Biochemist: The target is a DUF952 domain-containing protein from the Terrabacteria group, possibly just one domain of it, and the binder is a nanobody.

Target sequence: MKILHICAKDDWQQATARGEYLADSLENEGFIHCSRSEQVEKVANSFYVGLPGLVLLHIDADRLTAEVKWEAADGDEFPHIYGPINLDAVVEIEEFEPGEDGLFKYPS

Starting nanobody: QVQLQESGGGLVQAGGSLRLSCAVSGIPSSSYVVYWYRQAPGKQRELVAIIFRNGLISYADSAKGRFTISRDNTKNTVYLQMDNLKPEDTAVYYCNAIHNSRDYWGQGTQVTVSS

In silico complex, binder last:
């Protein structure tokens, strides 16, 4: 099962240096925010409008050492990772940039 | 059966270069992500470099600027070019391929950098 995480390219580079991926939300909220592919465009345009230098991490949830919980938000369910992401759970990455209008597109 | 074979290790003087190869068989070219790791005696295994299926690349800090990962799809082989080698690069180097959520490991190739 694949889930997606939006992060800054620089944060991914720090994760490769450290040996695991940590998001600020892990400290502040207790989990890392993730999405299904069909949820990503709305999340990006709700929270990341106009921000360049992002990547999408493609995560194989079955390879995660941390627990994944599917939790209700905004009339939908979203995957949350309750712990660091082990790097060998990240099986693809892609650059994720806004258009000229600052909005993201992610066809599913 | 999926097999990974590392080669290209050896003894080299500091400042020298080596090119490691990870020959992959039993899975289609470009259908897997490859991690290079290294492990020195008495130390934990550490990441060196990643090449993803779409060709994007990530490096550990220890590798940036000195090492280059690449893939030749016609030979189903992933390379790690190591330049300006230092004694602290001495380790057994392993390639790890992930395909359909399964890990495949090579046996490792020894790199020894003398001063």
């Amino acid at each position: 099962m694949k889930i997606l995480h939006i992060c800054a390219k620089d944060d991914w580079q720090q994760a490769t240096a450290r040996g695991e991926y940590l998001a600020d939300s892990l400290e502040n909220e207790g989990f890392i925010h993730c999405s299904r592919s069909e949820q990503v465009e709305k999340v990006a345009n709700s929270f990341y409008v106009g921000l360049p230098g992002l990547v999408l991490l493609h995560i194989d949830a079955d390879r995660l050492t941390a627990e994944v919980k599917w939790e209700a938000a905004d009339g939908d369910e979203f995957p949350h990772i309750y712990g660091p992401i082990n790097l060998d759970a990240v099986v693809e990455i892609e650059e994720f940039e806004p258009g000229e209008d600052g909005l993201f597109k992610y066809p599913s | 059966q999926v097999q990974l074979q590392e080669s290209g290790g050896g003894l080299v003087q500091a400042g020298g270069s080596l090119r490691l190869s990870c020959a992959v068989s039993g899975i289609p070219s470009s259908s897997y992500v490859v991690y290079w790791y290294r492990q020195a005696p008495g130390k934990q295994r550490e990441l060196v470099a990643i090449i993803f299926r779409n060709g994007l690349i990530s490096y550990a800090d220890s590798a940036k600027g000195r090492f280059t990962i690449s893939r030749d799809n016609t030979k189903n082989t992933v390379y790690l070019q190591m330049d300006n080698l230092k004694p602290e690069d001495t380790a057994v180097y392993y390639c790890n391929a992930i395909h359909n959520s399964r890990d495949y490991w090579g046996q490792g190739t020894q790199v020894t950098v003398s001063s």

What is the site like?

Structural biologist: It combines helical target residues, including Trp12, Thr16, Arg63, Leu87 and Asp88, with Val90 in a loop and Lys2, Asp60, Val91, Glu92 and Ile93 in strands. Numbering is sequential along each chain, without an antibody scheme. Every structure and outcome we discuss is a computed prediction, and none is a measurement. Each mutant is compared with the parent sequence, the best design so far, and its edits are kept only if it ranks higher.

Biochemist: What does Phe52Leu/Ile98Val do to the nanobody?

Structural biologist: It ranks far lower. In the parent sequence, Phe52 in CDR2 lies against the target's Trp12 and the stretch from Val90 to Ile93, while Ile98 in CDR3 meets target Arg63. Both edits shrink a hydrophobic side chain, which may loosen the packing, but the mutant cannot be placed reliably on the target.

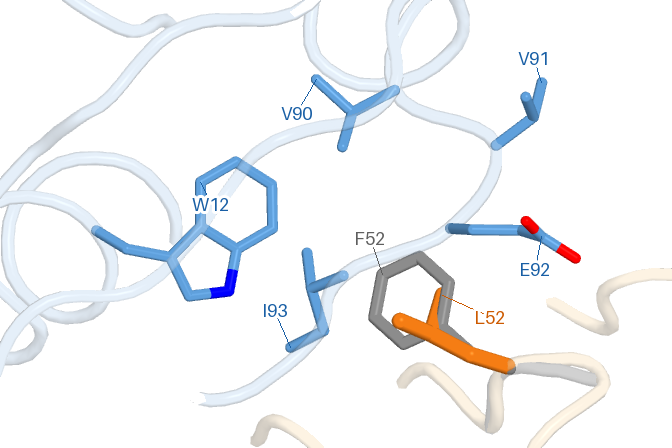
Phe52Leu laid onto the parent's pose, with the old side chain gray, the new one orange, and target Trp12 and Val90 to Ile93 blue. In every panel, a dashed line is a polar contact in that particular model; only those that persist from model to model count as bonds in the text.

Biochemist: And Tyr35Ala, in CDR1?

Structural biologist: That is predicted to be very harmful. The tyrosine hydrogen-bonds to the target backbone at Leu87 and Val90 and rests against Asp88. Alanine is presumably too short to do either job, and no dependable pose emerges.

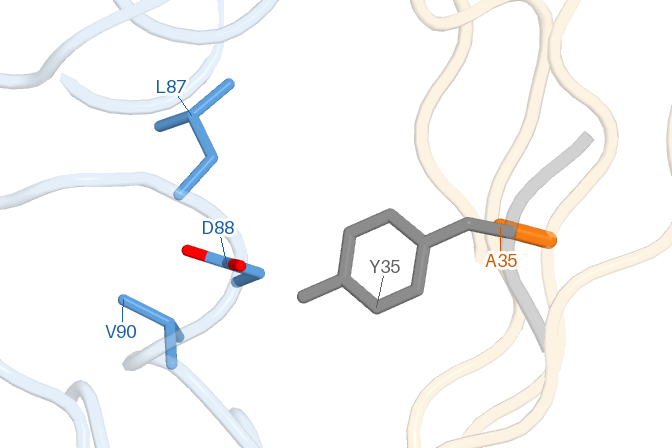
Tyr35Ala laid onto the parent's pose, beside target Leu87, Asp88 and Val90.

Biochemist: How does Phe52Val/Asp103Trp fare?

Structural biologist: It ranks lower. Besides losing the Phe52 ring, it removes the charge that lets Asp103 in CDR3 form a salt bridge with target Arg63. Either loss could be responsible, and the new contacts are uncertain.

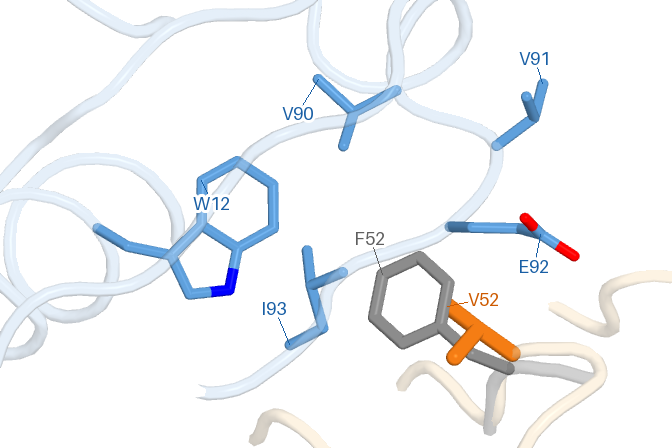
Phe52Val laid onto the parent's pose, with target Trp12 and Val90 to Ile93.

Biochemist: What about Ile50Leu?

Structural biologist: It is predicted to impair binding. Ile50 in CDR2 only grazes the target's Trp12 and Thr16, and the mutant has no clear placement, so the contacts don't explain this result.

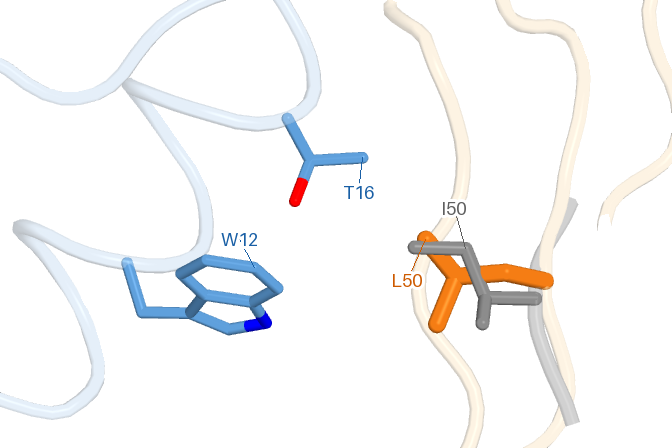
Ile50Leu near target Trp12 and Thr16.

Biochemist: What happens with Tyr35Ile/Ile98Leu?

Structural biologist: This pair ranks lower. Isoleucine cannot supply the hydrogen bonds that Tyr35 makes to the target backbone, and leucine presents a different shape to target Arg63. Both are plausible costs, though there is no trustworthy pose to check them against.

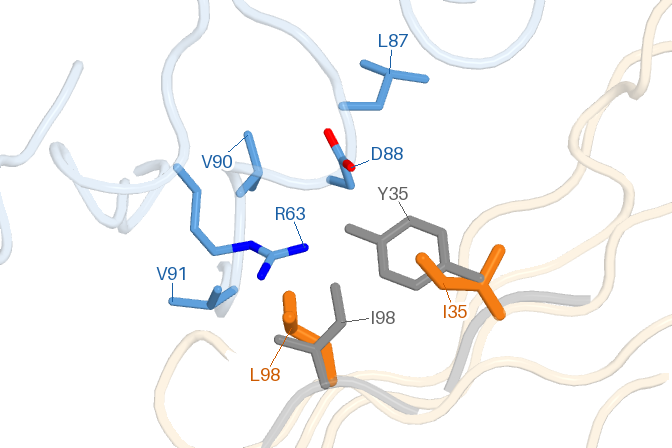
Tyr35Ile/Ile98Leu laid onto the parent's pose, with target Arg63, Leu87, Asp88 and Val90.

Biochemist: And Ser101Asp, in CDR3?

Structural biologist: The edit is predicted to be harmful. Serine hydrogen-bonds to target Asp60, so an aspartate would bring two negative charges together. Repulsion is a reasonable inference, although the mutant's position is unresolved.

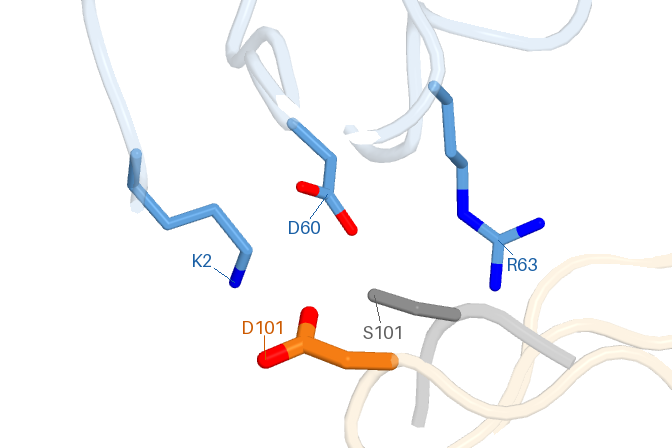
Ser101Asp with target Lys2, Asp60 and Arg63.

Biochemist: Where does Phe52Leu/Leu56Ile rank?

Structural biologist: Far lower. Both original CDR2 residues touch target Ile93. The replacements are still hydrophobic, but one lacks the flat ring and the other branches closer to the backbone. No convincing complex is predicted, which suggests that shape matters on this patch.

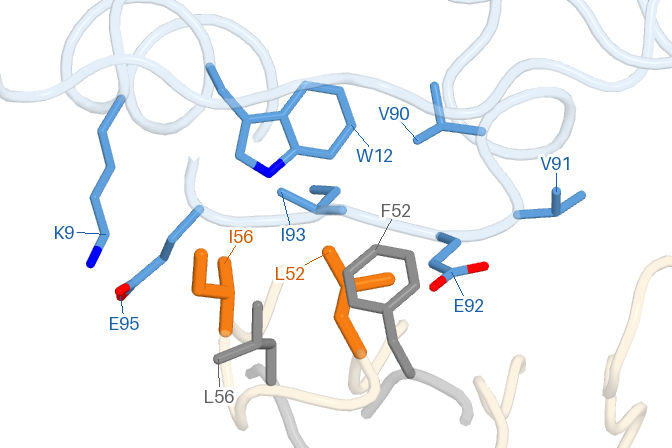
Phe52Leu/Leu56Ile with target residues including Trp12 and Val90 to Ile93.

Biochemist: What does Phe52Gly do alone?

Structural biologist: It is predicted to impair binding severely, and here position 52 alone is responsible. Glycine has no side chain to cover the target's Trp12 and Val90 to Ile93, and it may also make the loop more flexible. The mutant finds no reliable pose.

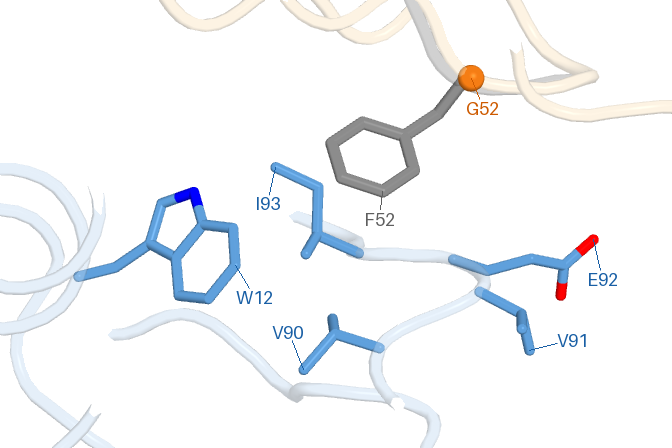
Phe52Gly laid onto the parent's pose, facing target Trp12 and Val90 to Ile93.

Biochemist: How about Leu56Ile/Asp103Asn?

Structural biologist: That mutant ranks far lower. Asparagine is about the size of aspartate but neutral, so it cannot keep the salt bridge to target Arg63. Isoleucine may also fit target Ile93 less well. The placement is uncertain, and the two effects cannot be separated.

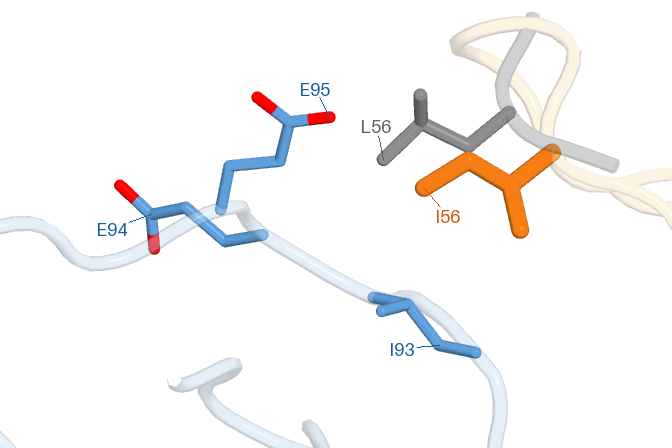
Leu56Ile beside target Ile93, Glu94 and Glu95.

Biochemist: What comes of Tyr35Phe/Ile98Tyr?

Structural biologist: It ranks far higher and becomes the parent sequence. Phe35 gives up the hydrogen bonds to the target backbone, but its ring lies against Asp88 and now Arg63. Where Ile98 meets only Arg63, Tyr98 spreads across the target's Lys2, Asp60, Arg63 and Val91 and hydrogen-bonds to Asp60.

Elsewhere, the binder's framework Tyr37 gains packing and a hydrogen bond with target Asp88, while binder Phe52, Arg53 and Asp61 lose their packing against target Trp12, Glu92 and Ala17, respectively. The wider reach of Tyr98 may contribute, but this mutant cannot assign the gain to one edit.

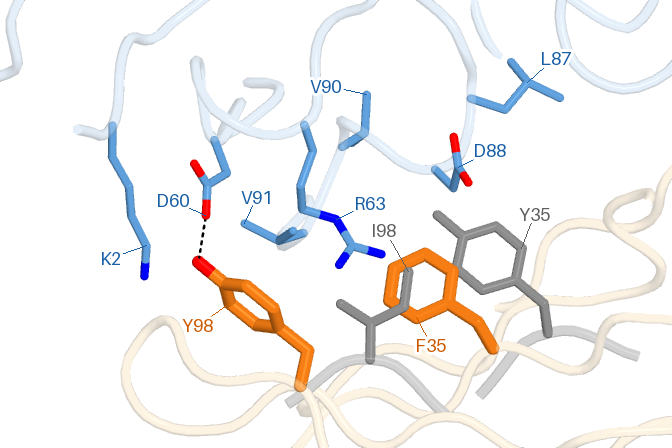
Tyr35Phe/Ile98Tyr with target residues including Lys2, Asp60, Arg63, Asp88 and Val91.

Biochemist: From that parent sequence, what does Tyr98Lys/Asp103Met do?

Structural biologist: It is predicted to be very harmful. It removes the ring that reaches target Asp60 and the acid that pairs with target Arg63. Lysine might also be repelled by the target's Lys2 and Arg63, though no firm pose shows where it goes.

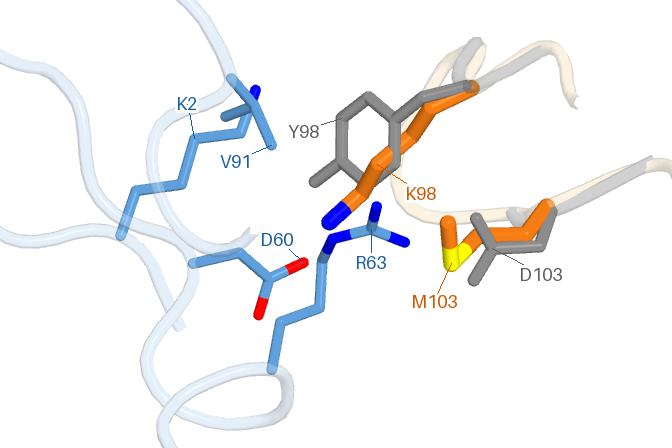
Tyr98Lys/Asp103Met laid onto the parent's pose, with target Lys2, Asp60, Arg63 and Val91.

Biochemist: And Ser58Thr, in CDR2?

Structural biologist: This is predicted to improve binding greatly, so Thr58 joins Phe35 and Tyr98 in the parent sequence. Serine hydrogen-bonds to target Trp12 and touches Thr16, whereas threonine keeps only the Thr16 contact. Its extra methyl might fit more snugly or steady the local backbone, but the contacts alone don't explain so large a gain.

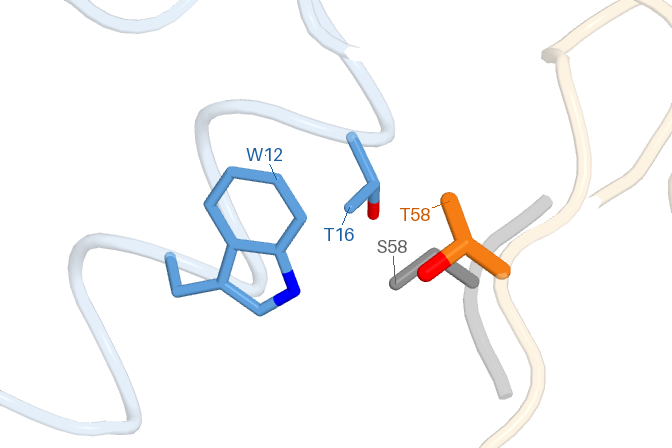
Ser58Thr beside target Trp12 and Thr16.

Biochemist: What is the effect of Tyr98Phe?

Structural biologist: It ranks far lower. The ring still lies on the target's Asp60, Arg63 and Val91, but the hydrogen bond to Asp60 and the Lys2 contact disappear. Binder Val33 now touches target Val91, binder Asn96 hydrogen-bonds to Arg63, and binder Asp103 comes close to the similarly charged Asp60. Since the edit removes only a hydroxyl, that group appears to be central to what Tyr98 offers.

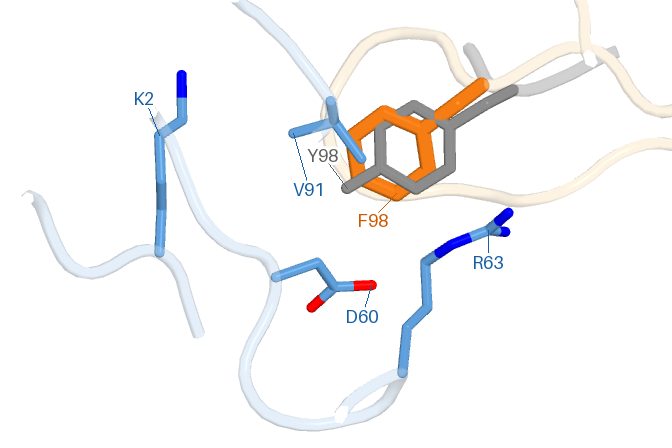
Tyr98Phe with target Lys2, Asp60, Arg63 and Val91.

Biochemist: How does Phe35Ile/Tyr59Val compare?

Structural biologist: The pair is predicted to be strongly harmful. Ile35 only brushes the target's Arg63 and Asp88, where the ring sits closely. In CDR2, Tyr59 has a marginal contact with target Thr16, and valine makes no lasting one. Binder Val33 gains contact with target Val91. Lost ring packing is a plausible cause, but either edit could matter.

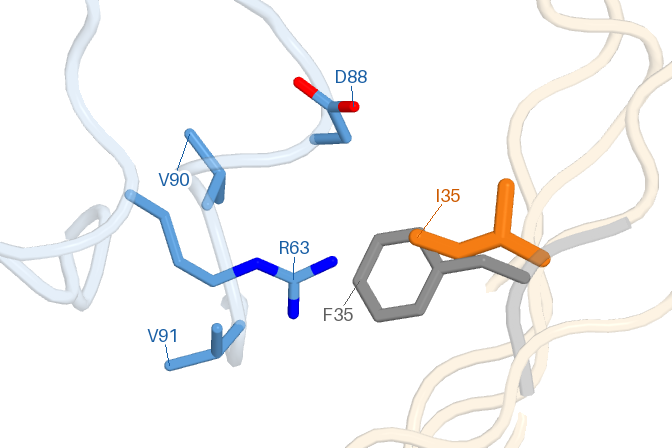
Phe35Ile with target Arg63, Asp88, Val90 and Val91.

Biochemist: What about Val34Met/Tyr98Ile?

Structural biologist: It ranks far lower. Back as isoleucine, residue 98 keeps target Arg63 but loses Lys2, Asp60 and Val91, although binder Val33 picks up Val91. Position 34 in CDR1 has no consistent target contact before or after, so any effect of the methionine is probably indirect.

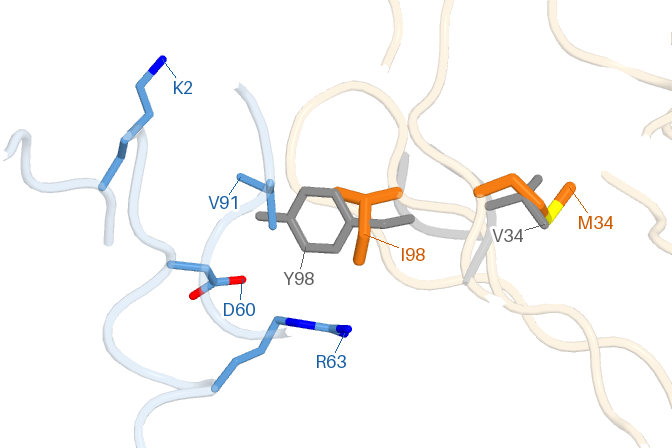
Val34Met/Tyr98Ile with target Lys2, Asp60, Arg63 and Val91.

Biochemist: And Arg53Asn?

Structural biologist: That is predicted to impair binding. Arg53 in CDR2 forms a salt bridge with target Glu92, while the shorter, neutral asparagine makes no persistent contact. The charge pair therefore seems useful.

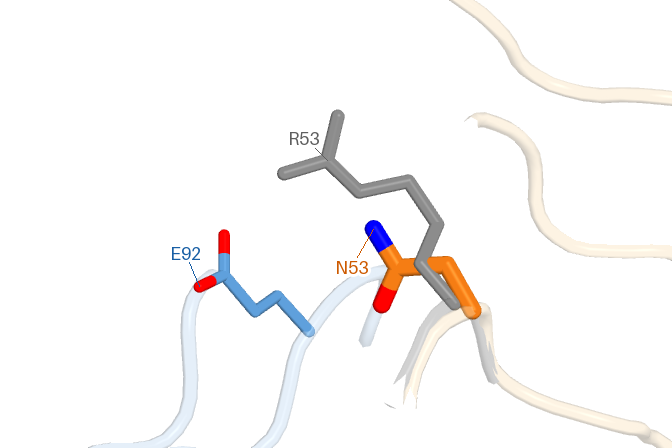
Arg53Asn beside target Glu92.

Biochemist: How does Phe35Met/Asn96Asp do?

Structural biologist: It ranks far lower. Methionine still touches the target's Arg63 and Asp88, and residue 96 in CDR3 goes from skimming Arg63 to forming a salt bridge with it. Those contacts don't account for the drop. A flexible chain may replace a rigid ring poorly, or the new charge may pay too much for shedding water.

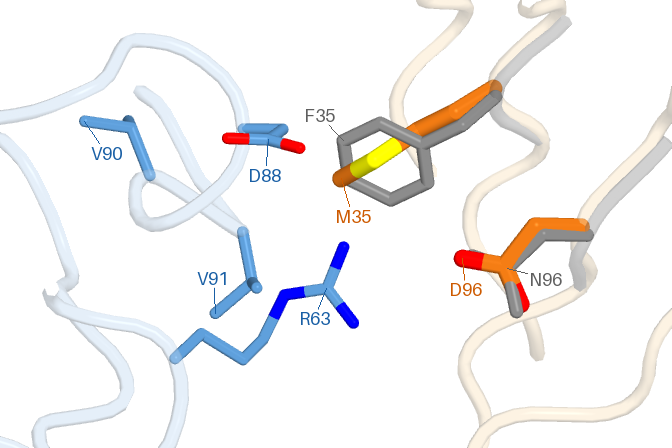
Phe35Met/Asn96Asp with target Arg63, Asp88, Val90 and Val91.

Biochemist: What does Thr58Gln/Tyr98Val give?

Structural biologist: Binding is predicted to be greatly impaired. Gln58 still meets target Thr16, but Val98 retains only target Val91 and cannot hydrogen-bond to Asp60. The surrounding changes match those of Tyr98Phe, including binder Asp103 approaching target Asp60. That points toward the missing tyrosine without clearing the glutamine.

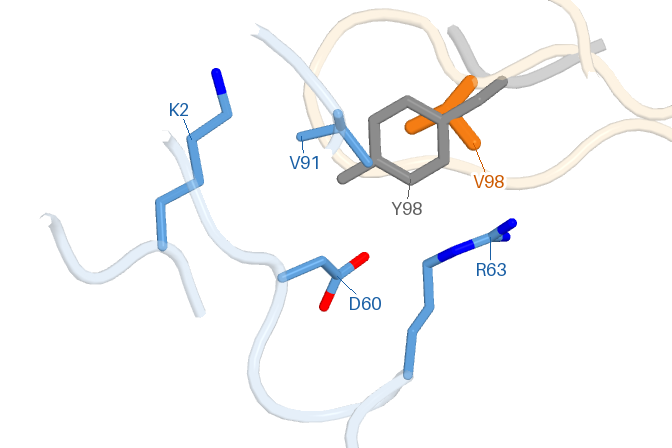
Tyr98Val with target Lys2, Asp60, Arg63 and Val91.

Biochemist: And Val33Phe/Tyr98Asn?

Structural biologist: This mutant ranks far lower. Val33 in CDR1 lightly touches target Val91, and phenylalanine might crowd that spot. Asparagine can form hydrogen bonds but lacks tyrosine's reach and broad face. Both ideas are tentative, because the complex is not predicted with confidence.

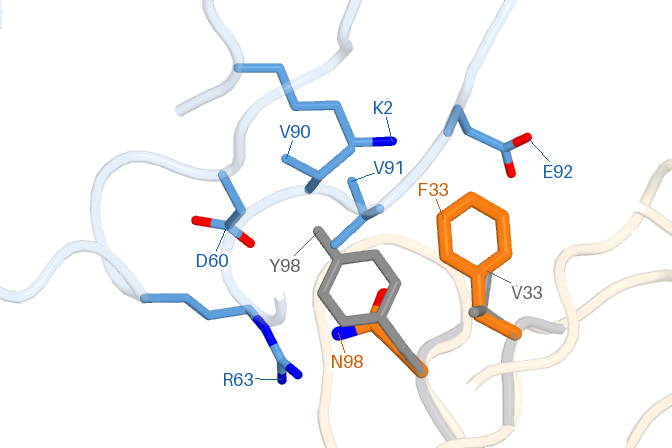
Val33Phe/Tyr98Asn laid onto the parent's pose, with target Lys2, Asp60, Arg63 and Val90 to Glu92.

Biochemist: Which design is best overall?

Structural biologist: The one carrying Tyr35Phe/Ser58Thr/Ile98Tyr. It ranks far higher than the starting nanobody, and its interface is confidently predicted.

Final sequence: QVQLQESGGGLVQAGGSLRLSCAVSGIPSSSYVVFWYRQAPGKQRELVAIIFRNGLITYADSAKGRFTISRDNTKNTVYLQMDNLKPEDTAVYYCNAYHNSRDYWGQGTQVTVSS

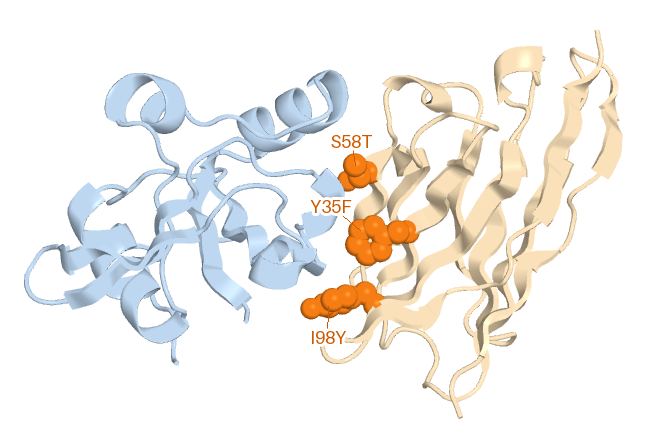
The whole final complex, with the target pale blue, the binder pale orange, and the changed side chains Phe35, Thr58 and Tyr98 as orange spheres.

Biochemist: So what does this target want from a binder?

Structural biologist: The predictions favor aromatic side chains at binder positions 35, 52 and 98. Phe35 covers the target's Arg63 and Asp88, and Phe52 lies along Val90 to Ile93. At 98 they favor tyrosine specifically, which spans target Lys2, Arg63 and Val91 and hydrogen-bonds to Asp60. At 58, against target Thr16, they strongly prefer threonine to serine.

Around those positions, the favored design keeps salt bridges from binder Arg53 to target Glu92 and from binder Asp103 to target Arg63, although no edit tests Asp103 alone. The binder's Tyr37 and Leu47 meet target Asp88, and its Asn54 and Leu56 meet target Ile93.

The predictions argue against replacing the rings with small or aliphatic residues, dropping the Tyr98 hydroxyl, or neutralizing the salt bridges. In the starting design they also disfavor leucine at 50 and an acid at 101, next to target Asp60. Nor do they reward polar contacts as such: Thr58 ranks far higher with a hydrogen bond lost, while the mutant with Asp96 ranks far lower with a salt bridge gained.